The target was a response regulator from a Nitrososphaerota archaeon.

Target sequence: MEENGSLKTMIVDDEEDNLSLYKDYLSSKGHQVTSSLTANNIMDEYENTHPDITIIDYKLPGKDGIDAAIELLTKYPSAPILFVTAYDNLNKEILRNHIFENKHIDILLKPVKLIKIETCMFNLVYKDKDSIIPHLRN

Starting nanobody, numbered sequentially along the chain: QVQLVESGGGLVQSGDSLRLSCTASGRTSDINLMGWYRQAPGKRRELVADIDTRGKPDYADSVKGRFTISRDNTKDTVYLQMNSLKPEDTAVYYCNAAGLPWIRHYWGKGTQVTVSS

A model of the two together, with the target as the first chain:
């Protein structure tokens, strides 16, 4: 698929300013955005909204981003997940954990440009294993 | 597609040194982390050391101070310098490369390291 369209996007971040910023930007680009301050009900929210992609911070009160991703990927192995986080060692933790092998995951380190978030969303949702753009581009 | 080729294994005596190398070929832009795992007979494969694209290494506790991992980004090659080898280091050593965003691992065929007393 060579054209990128509107995506149903679920965003989880415990800081309201981040959620507002991401939601305002992505909505202005035509994406349908739902947001939450916690991942505590992530499975119910995922099943109620059927998002094309989930954007989530690692450091969250209660259920953290890794635990949420594991929960989602256990039932929905093809779910695209984009981490946007200030935790700079998350890439090694994700890459070393066998449960994430062959999963649609990318990681952006805060602070991040909003256009880069959208670019990574399209990469994860529309590209396959052979066409996906490597992490270090953009 | 990424292929990994290891070299440098062998039979050595306790206290000796060995240097392993692993060269990646193919779609190497996919790789964010390279390193070494080892597997002794009857044991699980375990991480020995890895190094990211910026050269930051991490080591298993059992090898800290004895092993050094380094990389040459211009050759897509990582090296494992293994000093003060012990019989407990005897294992098949596998090169591993891992990448984002589509999480995938690539593995070498392994190279045997045998440390006799």

All structures and binding outcomes described here were predicted by computation, not measured.

D50T/H105K was a predicted loss for binding relative to the starting design. In CDR2, D50 had formed a salt bridge with target R96, which threonine could only rest against. In CDR3, K105 kept the histidine's contacts with target L95 and E101. Binder R27 also lost its hydrogen bonds, and binder D58 its salt bridge to target K92. Removing an acid beside basic residues probably hurt, though the swaps were not separated.

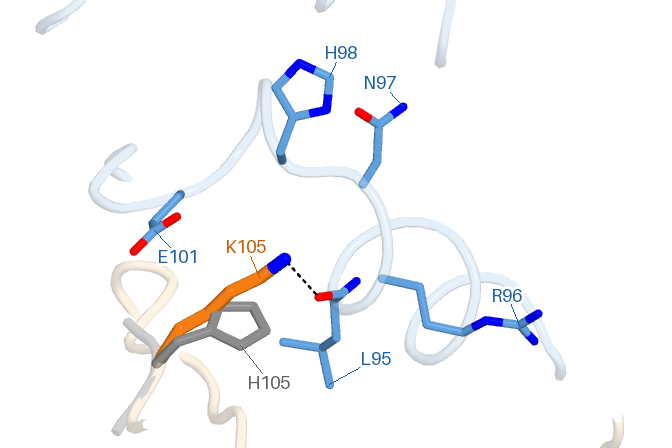
H105K near target L95 and E101, with the old side chain gray, the new one orange and target residues blue. Only one of the repeated predictions is pictured each time, with dashes for its possible hydrogen bonds; only those that persist from model to model count as bonds in the text.

The L33K/D50E/I103L/R104Q variant was predicted to bind far less strongly than the starting design, still the best so far. It could not be placed reliably on the target. L33, in CDR1, had lain against target K92 and L95, so a lysine there may have brought like charges together, but any of the swaps could have contributed.

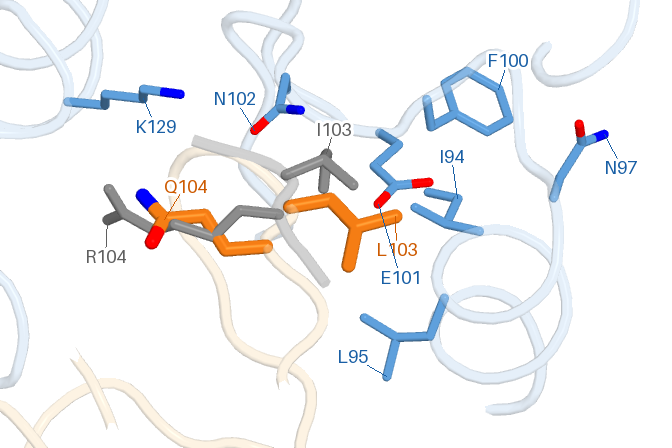
I103L and R104Q with target I94, L95, F100 and K129.

On a quick pass, D50F seemed to hurt predicted binding. The ring lay against target R96 but could not replace the salt bridge, and binder D58 lost its own bridge to target K92. This lone swap suggested that charge served position 50 better than hydrophobic bulk.

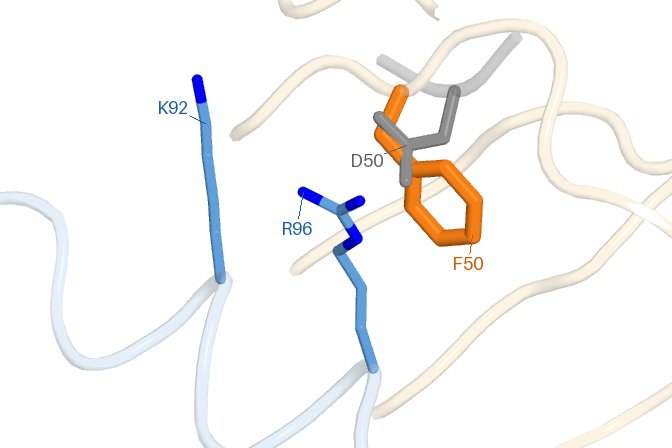
D50F beside target K92 and R96.

Looking at R104Y, the computed binding verdict was unfavorable. The CDR3 tyrosine still touched target K129 but lacked the arginine's hydrogen bond to its backbone. Binder L100 and P101 also lost contact with target H135 and P134, respectively, so the effect appeared to spread along the loop.

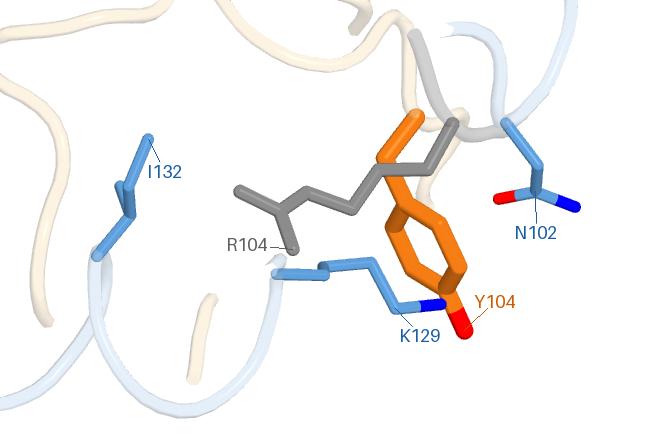
R104Y with target N102, K129 and I132.

It seemed that D58S left predicted affinity about where it was, and the swap was not kept. In CDR2, serine replaced the salt bridges to target K92 and R96 with hydrogen bonds. Binder D50 gained a bridge to target K92, which may have made up for the missing charge.

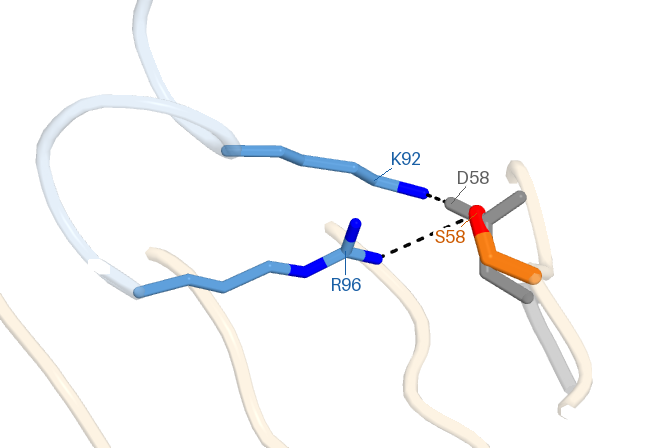
D58S beside target K92 and R96.

R27E/L33I/T53S/A98T was a loss for modelled binding. In CDR1, E27 gave up the arginine's hydrogen bonds to the backbone of target D130 and I132. Binder I33 and T98 kept their predecessors' partners, including target L95, and position 53 had no lasting contact either way. CDR3 again lost contacts with target P134 and H135, and gains at binder N32 and D50 apparently did not compensate.

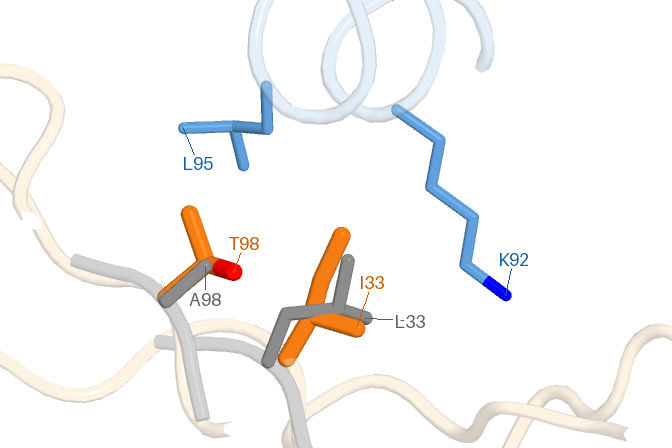
L33I and A98T with target K92 and L95.

The R27K/D30K/G99V/I103Y variant was expected to bind far more weakly than the best design so far, and gave no dependable model of the complex. Binder I103 had nestled among target I94, L95, F100, E101 and I105. Tyrosine may have been too large for that mostly hydrophobic site, though its effect was not isolated.

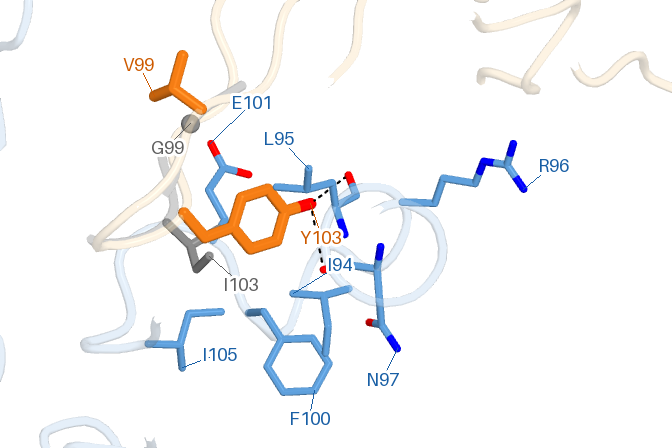
I103Y and G99V with target I94, L95, F100 and I105.

At first pass, N32K/K56N/W102F/H105Q seemed to help predicted binding, and it became the best design so far. In CDR3, F102 kept the tryptophan's contacts with target H104 and K129, reached L124 and K127, and formed backbone hydrogen bonds with target N102 and I105. The smaller ring may have let the backbones pair, but no swap could be credited alone. Binder K32 met target L90, while N56 and Q105 preserved the earlier hydrogen bonds to target K92 and L95. The gain came despite lost hydrogen bonds at binder R27 and L100.

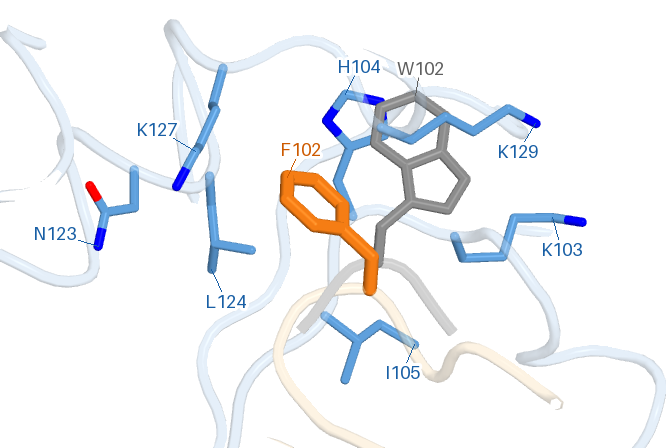
W102F with target H104, I105, L124, K127 and K129.

For L33Q/D50W/F102R/R104N, the predicted verdict on binding was strongly unfavorable, and no trustworthy placement emerged. The swaps removed the acid facing target K92 and R96, made a hydrophobic partner of target L95 polar, and put a positive charge where the ring had met target K127 and K129. Each was a plausible cause.

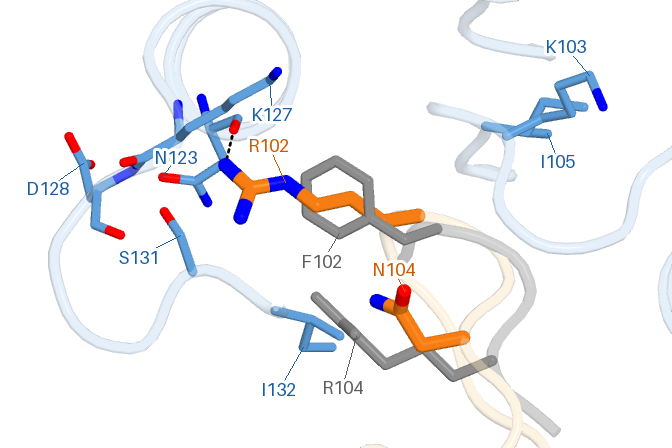
F102R and R104N with target I105, K127, D128 and I132.

D50I/I51V/R54K/P57T appeared to leave computed affinity far lower, with the binding geometry unresolved. Among these CDR2 swaps, D50I again removed a salt-bridge partner of target K92 and R96, and R54K replaced an arginine bonded to target D88. Binder I51 and P57 had only grazed the target, but might have helped shape the loop.

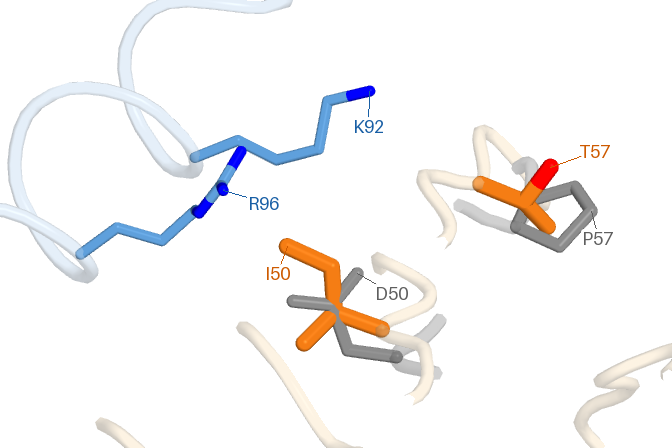
D50I and P57T beside target K92 and R96.

G99A/I103V was a predicted gain for binding and was carried forward. In CDR3, A99 only brushed target L95, as glycine had. V103 kept the isoleucine's contacts with target L95, F100, E101 and I105, and its backbone bond to N102. Binder D58 settled against target R96, while D50 lost its bridge to target K92. These small shifts did not explain the gain; alanine may have steadied the loop.

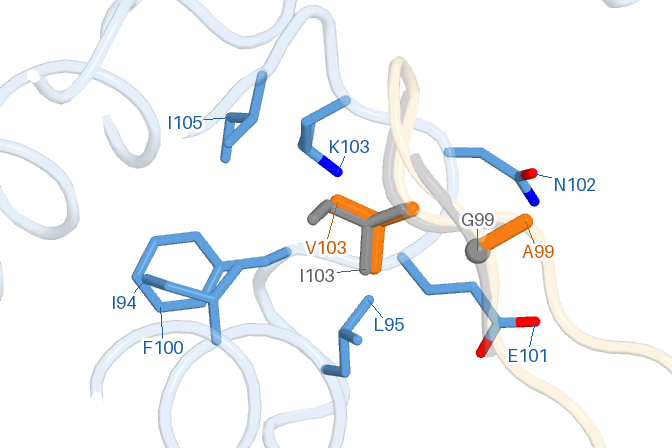
I103V and G99A with target L95, F100, E101 and I105.

The R27K variant was predicted to bind about as strongly as the best design so far and was not adopted. Neither side chain held a lasting target contact, so this CDR1 position apparently mattered little in this design.

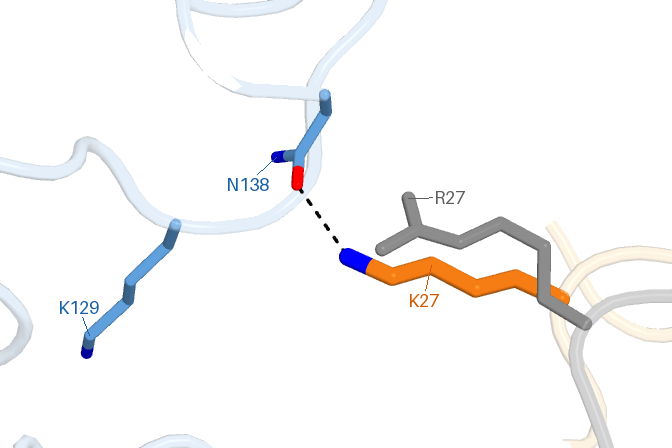
R27K with target K129 and N138.

On a quick look, L33D/L100D seemed to hurt modelled binding badly, leaving no reliable bound structure. Both binder leucines had covered target L95, and L100 also met target I107. Burying aspartates against that hydrophobic surface would probably be costly, even with target K92 nearby.

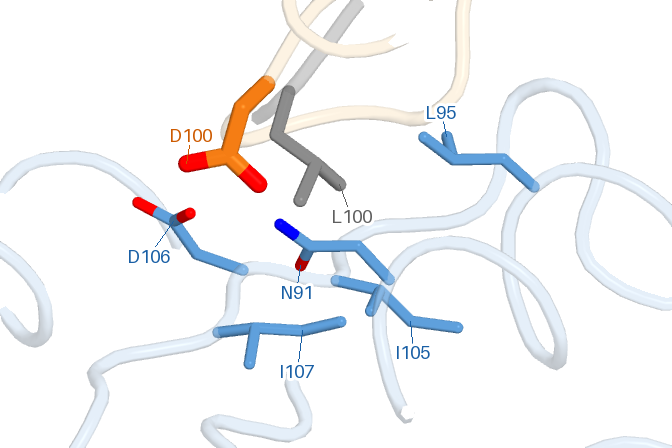
L100D, laid onto the earlier design's pose, with target L95, D106 and I107.

Looking at R27G/D58W/P101N/Q105F, the predicted binding verdict was sharply unfavorable. Binder W58 touched target R96 without the salt bridge, F105 lost the hydrogen bond to the backbone of target L95, and position 27 stayed disengaged. N101 traded proline's contact with target D106 for one with K127 and bonded to the backbone of target I105. Meanwhile, binder F102 lost its backbone bonds and its contact with target L124, suggesting that CDR3 had shifted.

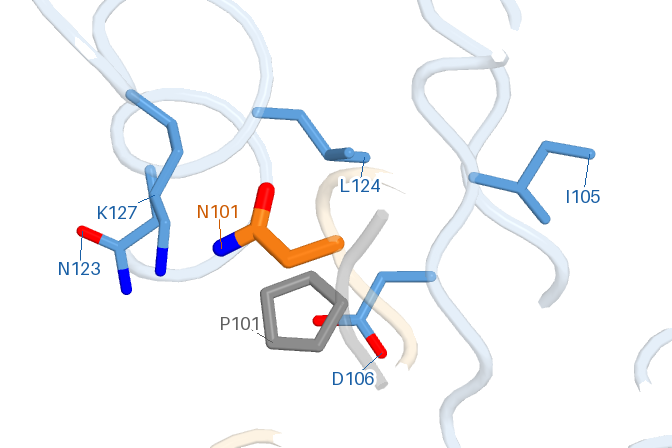
P101N with target I105, D106 and K127.

It seemed that K32N/P101Y left expected affinity lower. Binder N32 gained a hydrogen bond to target N91, and Y101 bonded to target I105 and D106 while reaching N123 and K127. However, binder F102 again lost its backbone bonds, and R54 lost its salt bridge to target D88. Both variants lacking P101 disrupted the pairing at F102, so the proline may have held the loop in register.

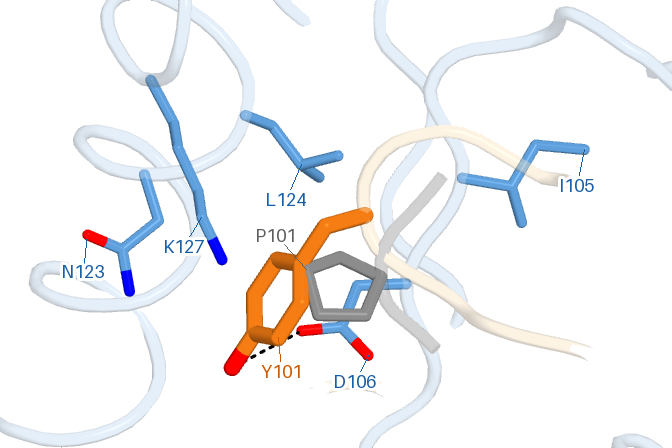
P101Y with target I105, D106, N123 and K127.

A98G was a gain for computed binding and was kept. Removing the methyl group left this CDR3 position scarcely touching target L95, but binder K32, F102 and V103 picked up contacts with target N91, D128 and I94, respectively. The extra room or flexibility may have let the loops settle more closely.

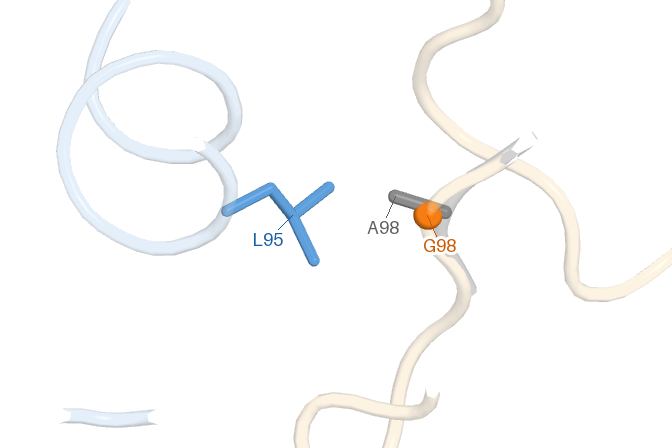
A98G beside target L95.

The R27Q/D58E/G98L/F102G variant was predicted to bind far less strongly than the best design so far. G102 still paired with the target backbone, but the ring's contacts with target H104, L124, K127, D128, K129 and I132 were gone, probably a major cost. L98 put bulk back against target L95, and binder K32 and D52 lost their hold on target N91 and K92. E58 kept the aspartate's salt bridges, and Q27 made no stable contact.

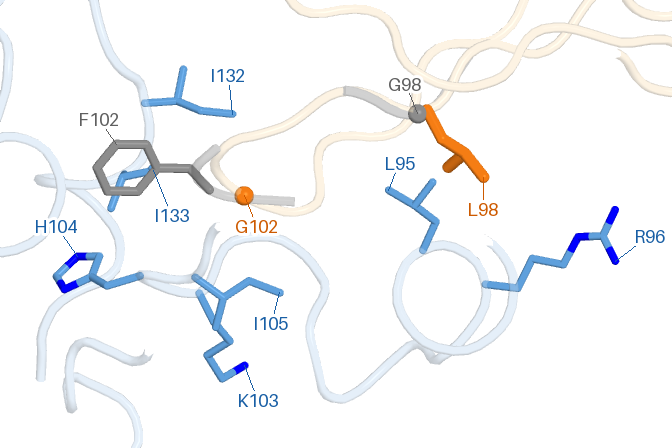
F102G and G98L with target L95, H104, I105 and I132.

The best design overall carried N32K/K56N/A98G/G99A/W102F/I103V/H105Q. It had a confidently modelled interface and was predicted to bind far better than the start.

Final sequence: QVQLVESGGGLVQSGDSLRLSCTASGRTSDIKLMGWYRQAPGKRRELVADIDTRGNPDYADSVKGRFTISRDNTKDTVYLQMNSLKPEDTAVYYCNAGALPFVRQYWGKGTQVTVSS

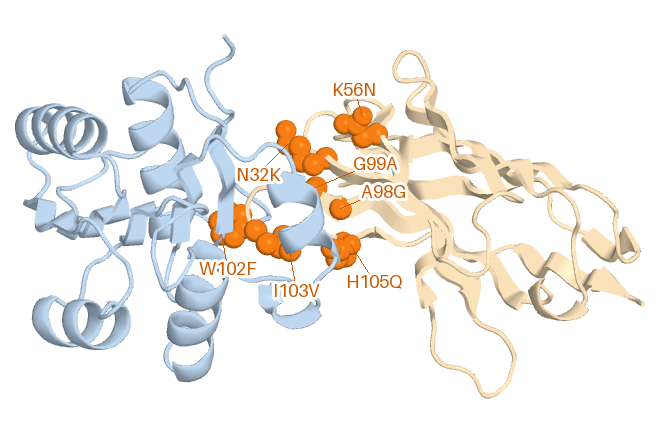
The final complex, with the target pale blue, the binder pale orange and side chains that differ from the start as orange spheres.

The predictions favored a binder whose CDR3 paired with the target backbone at N102 and I105 and brought hydrophobic side chains with it. That meant phenylalanine at binder 102 against target H104, L124 and nearby lysines, a compact valine at 103 against target I94 and F100, and leucines at 33 and 100 over target L95. Small residues at binder 98 and 99 and proline at 101 appeared to support this fit, with a hydrogen-bond donor at 105. Target K92 and R96 were best met by acids at binder 50, 52 and 58, although serine was tolerated at 58.

The predictions disfavored replacing binder D50 or putting tyrosine at 104. On the less direct evidence of combined swaps, they also argued against charges at 33 or 100, a large ring at 103, and losing P101 or the ring at 102.